# Design review of a minibinder against a putative quinol monooxygenase

The target was a putative quinol monooxygenase from Roseobacteraceae.

Target sequence: MNDIVHWVLEVEVKPGCLDGFLALMTELIEVTRQETGALSYEWTFNEDKTVCCLYERYRTSDDALIHLSSFDTFETRFLDLCVPVDFTVMGRPSEALRAKLAPDAPSYRTFEAGFHKAAVADH

Starting binder sequence: PPETLHELMSAFVATLPERERREARKAIVPFIFALEAEGGLSPEEQRARLRRFLAELREELERQR

The predicted pose of the binder on its target:
Amino acid sequence: MNDIVHWVLEVEVKPGCLDGFLALMTELIEVTRQETGALSYEWTFNEDKTVCCLYERYRTSDDALIHLSSFDTFETRFLDLCVPVDFTVMGRPSEALRAKLAPDAPSYRTFEAGFHKAAVADH
Amino acid sequence: PPETLHELMSAFVATLPERERREARKAIVPFIFALEAEGGLSPEEQRARLRRFLAELREELERQR
């Protein structure tokens, strides 16, 4: 049984917007760190920081929806600073999650087989 | 309220086969940046130019199928 949903969102940072984008990134990381169902939340950049890939992994579709509800208050700032260029959602997202993501027009990759090694609880 | 350039791109991309969506966004995003950088355009003018670009892109994508 694999209830994990994860995605990669690739964005291009608008010219002149890097400082604001990094500030927003810091705020979003801190907010998302508090979500127990957010298992991975990683922001990675190319060399000149014009392209960012966000990798996000959620324990369940409901946990992803909790994150998206929180993200709604940041969405206008986010889209003022960058433009999405690729969005791929992987796993078995629920109907509710698909409906929430539909306006962003993601591509879907349905889970077939594999595993996630759970991190061993810190000592 | 009038749609944003992002909303126009997303609505257009949603009409495409999944295999074309990445290529489409990569073509559209630089055009959006150029529109936003060009001084003197109203939001309506930006939307009109983007719609024209999207129509041309649709024809090109269909030609490639």
């Amino acid at each position: 049984m694999n209830d994990i949903v994860h995605w990669v969102l690739e964005v291009e940072v608008k010219p002149g917007c890097l400082d604001g984008f990094l500030a927003l990134m810091t705020e979003l990381i801190e907010v998302t760190r508090q979500e127990t169902g957010a298992l991975s939340y990683e922001w990675t950049f190319n060399e000149d920081k014009t392209v960012c890939c966000l990798y996000e992994r959620y324990r369940t579709s409901d946990d992803a929806l909790i994150h998206l509800s929180s993200f709604d208050t940041f969405e206008t700032r986010f889209l003022d600073l960058c433009v999405p260029v690729d969005f791929t959602v992987m796993g078995r997202p629920s109907e509710a999650l698909r409906a929430k993501l539909a306006p962003d027009a993601p591509s879907y990759r349905t889970f077939e087989a594999g595993f996630h090694k759970a991190a061993v609880a810190d000592h | 309220p009038p749609e944003t350039l992002h909303e126009l791109m997303s609505a257009f991309v949603a009409t495409l086969p999944e295999r074309e969506r990445r290529e489409a966004r990569k073509a559209i995003v630089p055009f959006i940046f150029a529109l936003e950088a060009e001084g003197g355009l109203s939001p309506e003018e930006q939307r009109a130019r983007l719609r024209r670009f999207l129509a041309e892109l649709r024809e090109e994508l269909e030609r490639q199928r």

Every structure and effect described here came from a model's prediction of the interface, not from measurement.

## 1. S10R+R21K

The double mutation S10R+R21K was predicted to be damaging relative to the starting design, which served as the first reference. It put a long cationic side chain in place of a small serine on binder helix 1 and exchanged one positive residue for another on helix 2. Neither design was placed on the target with confidence, so contacts could not explain the loss or assign it to either mutation. Both were dropped.

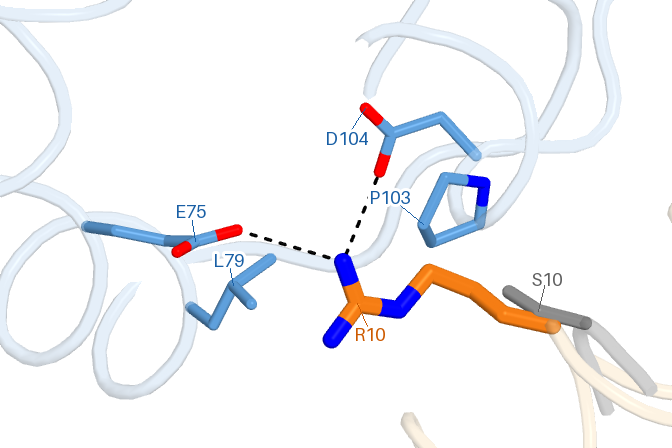
S10R is shown near target E75, L79, P103 and D104, with the old side chain in gray, the new one in orange and target residues in blue. Throughout, dashed lines are the polar contacts of just the one model drawn; the text counts only contacts that most of the models share.

## 2. R25Y+E36M

Predicted binding was weaker with R25Y+E36M. Two charged residues on binder helix 2 gave way to an aromatic ring and a flexible nonpolar chain, neither of which could form a salt bridge. The binding mode remained uncertain, so the lost charges were only a possible cause. The reference was unchanged.

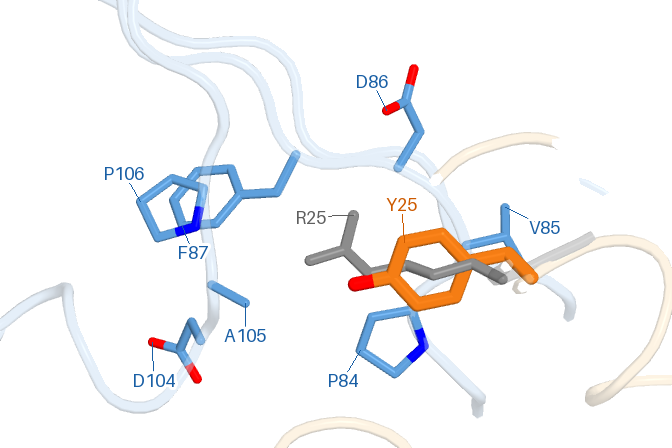
R25Y is shown with target P84 to F87 and D104 to P106.

## 3. A48D

A48D was predicted to be tolerated, faring about as well as the reference. It added a negative charge to binder helix 3. No reliable complex emerged with either residue, leaving no evidence that this position took part in binding, and the mutation was not carried forward.

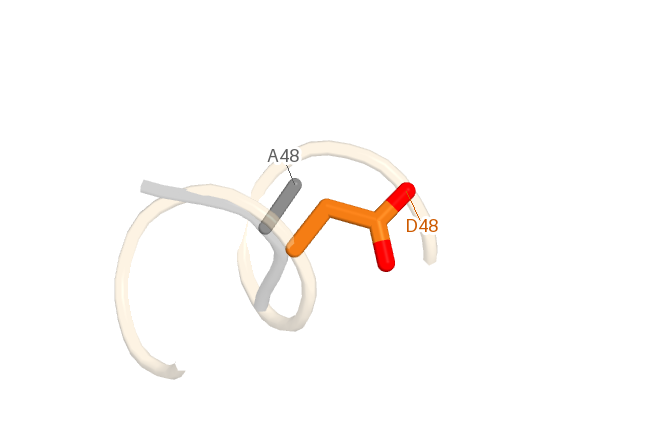
A48D is shown with no target residue close enough to be drawn.

## 4. F33S

The calculation disfavored F33S. A large aromatic side chain on binder helix 2 became a small polar one, which may have removed useful nonpolar surface. Without a dependable pose for either design, that remained an inference from chemistry alone. The reference kept F33.

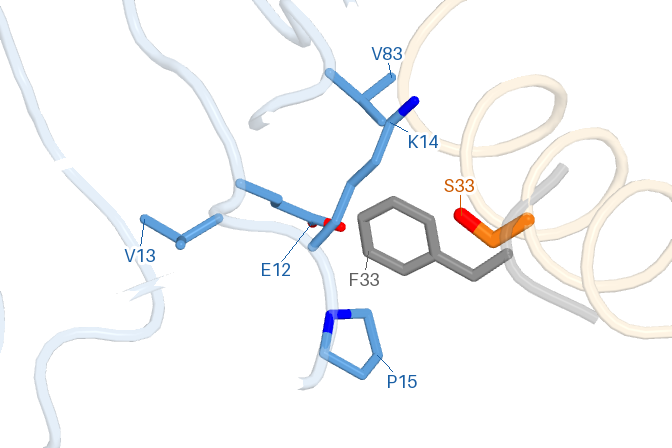
F33S is shown beside target E12, V13, K14, P15 and V83.

## 5. R21M+R25M

R21M+R25M weakened predicted binding. Methionine preserved much of the length of the two arginines on binder helix 2 but lacked their charge and hydrogen bond donors. The placement on the target was again unresolved, and the two effects could not be separated. Both arginines stayed.

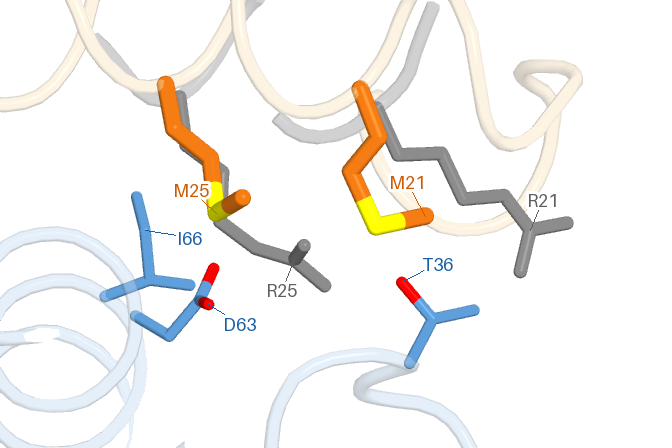
R21M+R25M is shown near target T36, D63 and I66, with the old binder laid onto the new pose.

## 6. S10W

The S10W mutant was disfavored by the calculation and set aside. As in the first mutant, a much larger side chain replaced the serine on binder helix 1, this time with no accompanying change. The result suggested that bulk was unwelcome here, although there were no trustworthy contacts to show why.

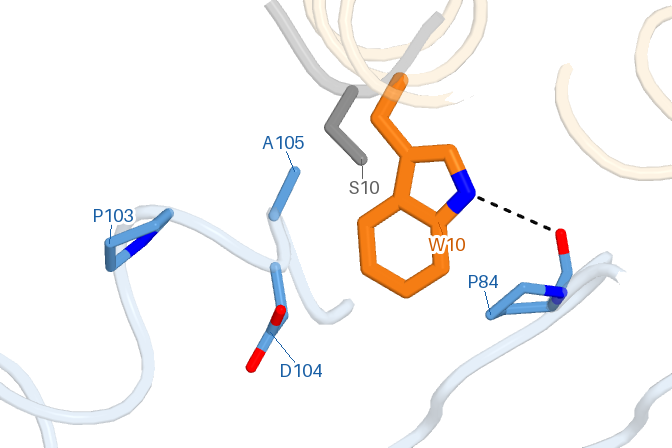
S10W is shown with target P84, P103, D104 and A105.

## 7. K26V

K26V left predicted binding essentially unchanged. A short, branched, nonpolar residue replaced a lysine on binder helix 2, and the binder still had no well-defined position on the target. The result therefore said little about what this lysine might do in a formed interface. The starting design remained the reference.

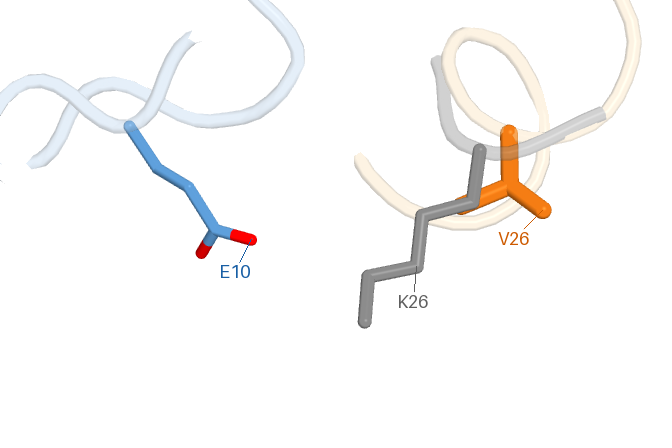
K26V is shown near target E10.

## 8. F33I+E36D

F33I+E36D was predicted to be advantageous, and this mutant became the reference. Where the starting design had no settled pose, specific contacts could now be identified along binder helix 2. Binder I33 rested against target E12 and P15, while binder D36 lay alongside target K14 and formed a salt bridge with it.

Both mutations kept the character of the original residue in a smaller form. Isoleucine may have fitted beside the proline ring better than phenylalanine, and aspartate may have held its charge at a better distance from the lysine. Because they came together, neither could be given the credit alone.

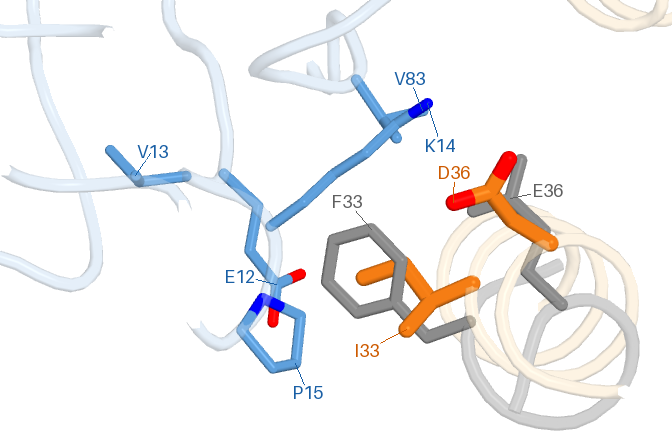
F33I+E36D is shown with target E12, V13, K14, P15 and V83.

## 9. S10K

Against the new reference, S10K gave weaker predicted binding and was not kept. Binder S10 had sat against target D104, whereas the lysine mutant could no longer be positioned reliably. A positive charge near an aspartate might have seemed attractive, but arginine, tryptophan and lysine had now all appeared here in disfavored mutants. Limited room was the simplest reading consistent with all three.

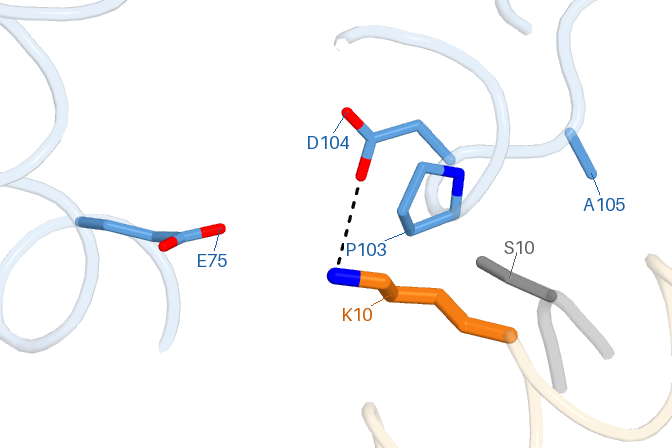
S10K is shown near target E75, P103, D104 and A105.

## 10. R21Y

Predicted binding became much stronger with R21Y. On binder helix 2, R21 had donated a hydrogen bond to the backbone of target P106, and the tyrosine instead lay against target A105 and P106. Aromatic rings often pack well on proline, and this small nonpolar patch probably suited a flat ring better than a flexible, charged chain. The earlier methionine at this position had offered no ring and had also been coupled to the loss of binder R25. Y21 joined I33 and D36 in the reference.

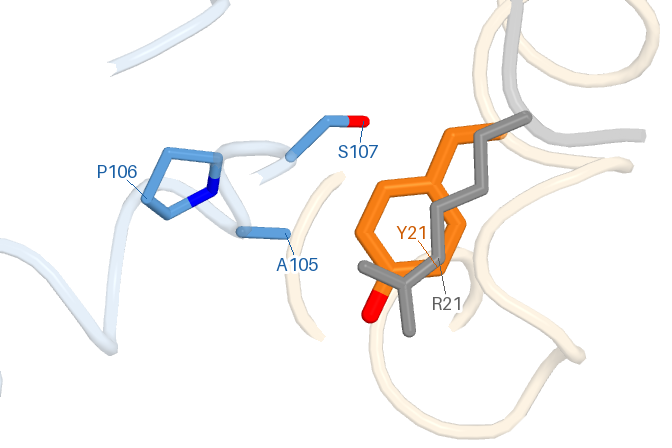
R21Y is shown beside target A105, P106 and S107.

## 11. D36I

D36I was predicted to be severely damaging. It removed the carboxylate that had paired with target K14, and the complex as a whole became uncertain. Isoleucine could offer nonpolar contact to the lysine's chain but nothing to its charged tip. This pointed to the salt bridge as an important anchor, consistent with the earlier disfavored mutant containing E36M. Binder D36 was retained.

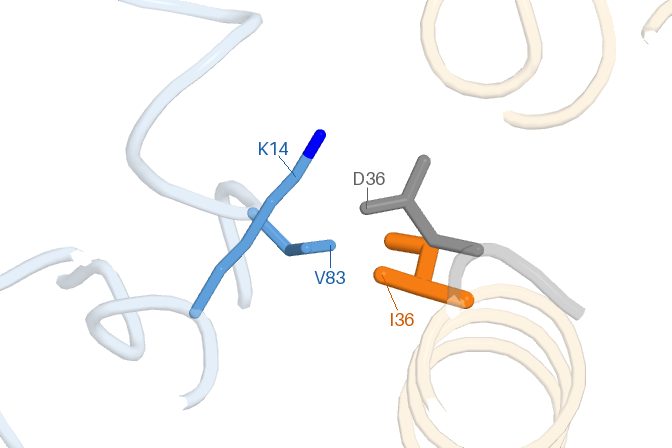
D36I is shown with target K14 and V83.

## 12. V29A

The calculation favored V29A, which was carried into the reference. On binder helix 2, V29 had touched target E12, V83 and V85, while alanine reached only V83. Elsewhere, binder M9 gained contact with target V83, binder R22 stopped packing against target D86, and binder I33 lost contact with target E12.

The prediction thus improved even though several contacts disappeared. The smaller side chain may have let the helices settle more comfortably around target V83, and alanine's greater preference for helices may also have helped.

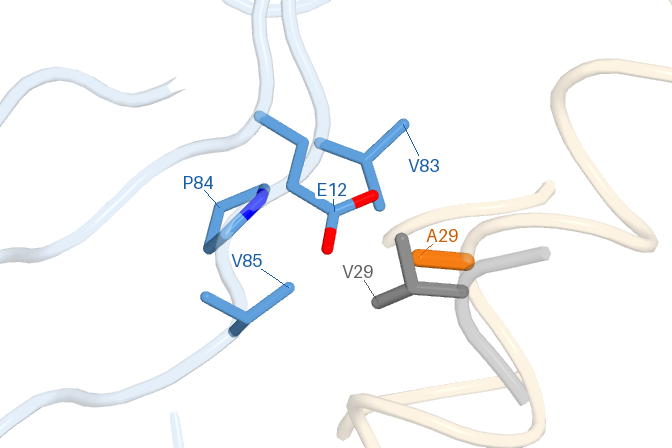
V29A is shown with target E12, V83, P84 and V85.

## 13. A29S

With A29S, predicted binding was far weaker. Serine traded alanine's nonpolar contact with target V83 for a hydrogen bond to target E12. Further hydrogen bonds formed from binder S10 to the backbone of target P103, and from binder Y21 to the backbone of target F87 and A105. Meanwhile, binder M9, V13 and E18 lost their packing against target V83, A105 and S107, respectively.

The new polar contacts apparently did not repay the lost packing, perhaps because a hydroxyl was costly to bury beside a valine. The reference kept A29.

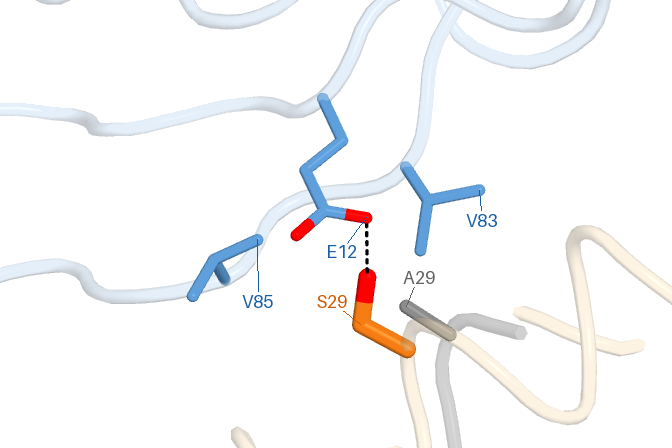
A29S is shown with target E12, V83 and V85.

## 14. E7Q+A29V

E7Q+A29V was disfavored by the calculation. Position 7 on binder helix 1 made no persistent target contact as either glutamate or glutamine. The restored valine again touched target E12, V83 and V85, binder R22 regained its packing on target D86, and binder M9 lost target V83. This largely reversed the changes seen with V29A, making valine the likelier cause, although E7Q was never tested alone. Neither mutation was adopted.

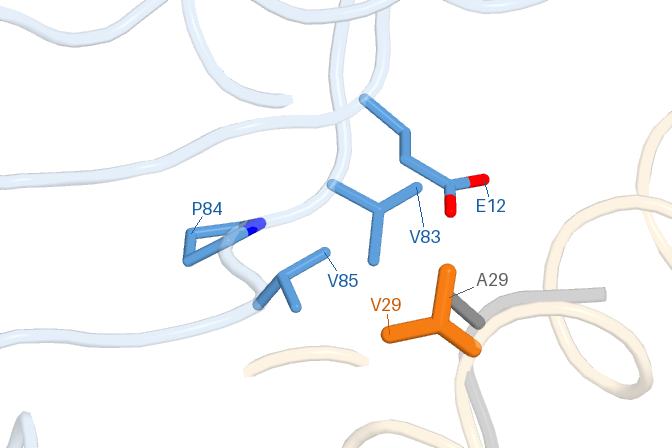
A29V is shown beside target E12, V83, P84 and V85.

## 15. R25M

R25M on its own was predicted to be highly damaging. Binder R25 had done two jobs, lying against target V85 and hydrogen bonding to the backbone of target D104 and A105. Methionine preserved the first but could not perform the second. New packing of binder R22 on target D86 and binder I33 on target V83 did not compensate.

The backbone hydrogen bonds therefore appeared important, in keeping with both earlier disfavored mutants that had replaced this arginine. R25 stayed in the reference.

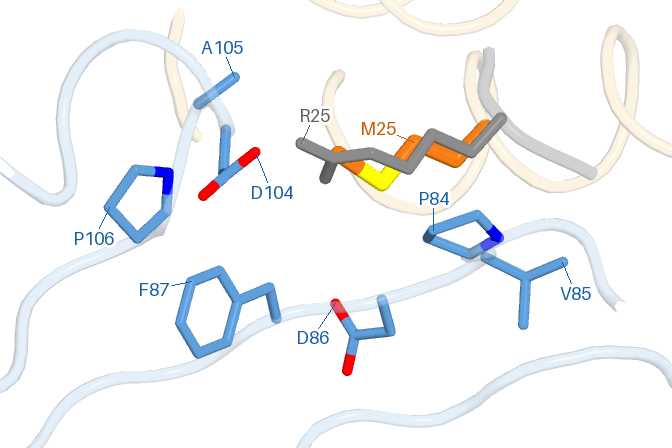
R25M is shown with target P84 to F87 and D104 to P106.

## 16. V13F

V13F sharply weakened predicted binding and was discarded. On binder helix 1, phenylalanine touched target A105 as valine had, but the neighboring contacts changed. Binder H6 lost target P84, binder M9 lost target V83, and binder S10 moved from target D104 to P103, where it made a backbone hydrogen bond. The larger ring probably pushed the helix out of its previous seat.

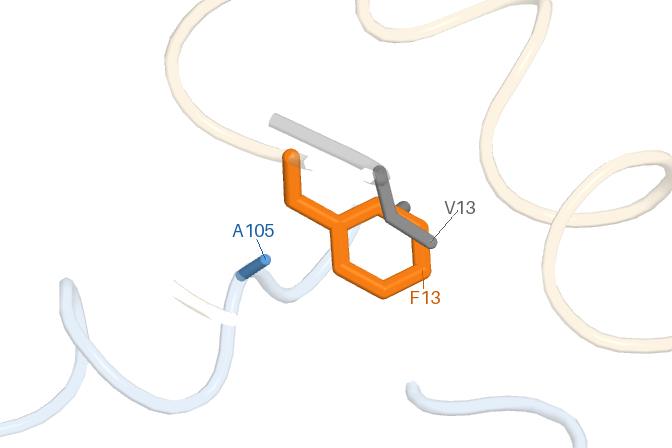
V13F is shown next to target A105.

## The final design

The best design was the reference established by mutant 12. It carried R21Y+V29A+F33I+E36D relative to the start, with much stronger predicted binding and a confidently modelled interface.

Final binder sequence: PPETLHELMSAFVATLPEREYREARKAIAPFIIALDAEGGLSPEEQRARLRRFLAELREELERQR

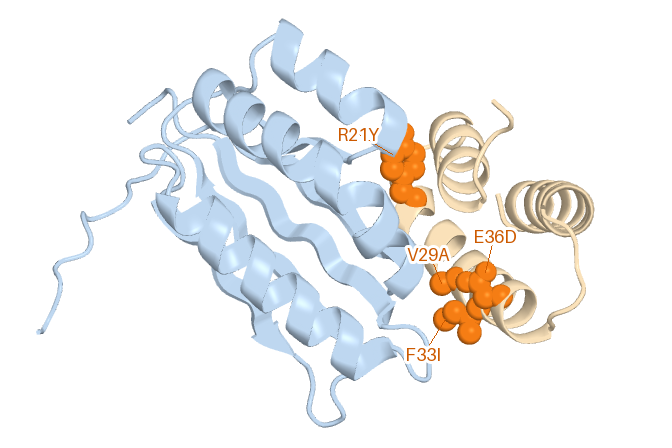
The whole final complex is shown with the target in pale blue, the binder in pale orange and the side chains that differ from the start as orange spheres.

## What the predictions favored for this target

Binder helix 2 carried most of the interface. The predictions favored tyrosine at position 21 against target A105 and P106, arginine at 25 to reach the backbone of target D104 and A105, and a small nonpolar alanine at 29 against target V83. They also favored aspartate at 36 opposite target K14. Isoleucine at 33 met target P15, though its benefit was seen only together with D36.

Other helix 2 contacts were modelled but not probed by mutation in the settled complex. Binder E18 formed a salt bridge with target R109 and a hydrogen bond to the backbone of target Y108, and binder R22 paired with target E10 and D86. Binder K26 and I32 touched target V85 and V83, respectively.

On helix 1, binder H6 lay against target L79 and P84 and hydrogen bonded to target D104, while binder M9 met target V83. Compact residues were favored further along, with serine at 10 against target D104 and valine at 13 against target A105.

The predictions argued against large side chains at binder positions 10 and 13, valine or serine at 29, serine at 33, and nonpolar replacements for R25 or D36. Additional contacts or hydrogen bonds did not by themselves mean stronger predicted binding, particularly when they came at the expense of packing between helix 1 and the target.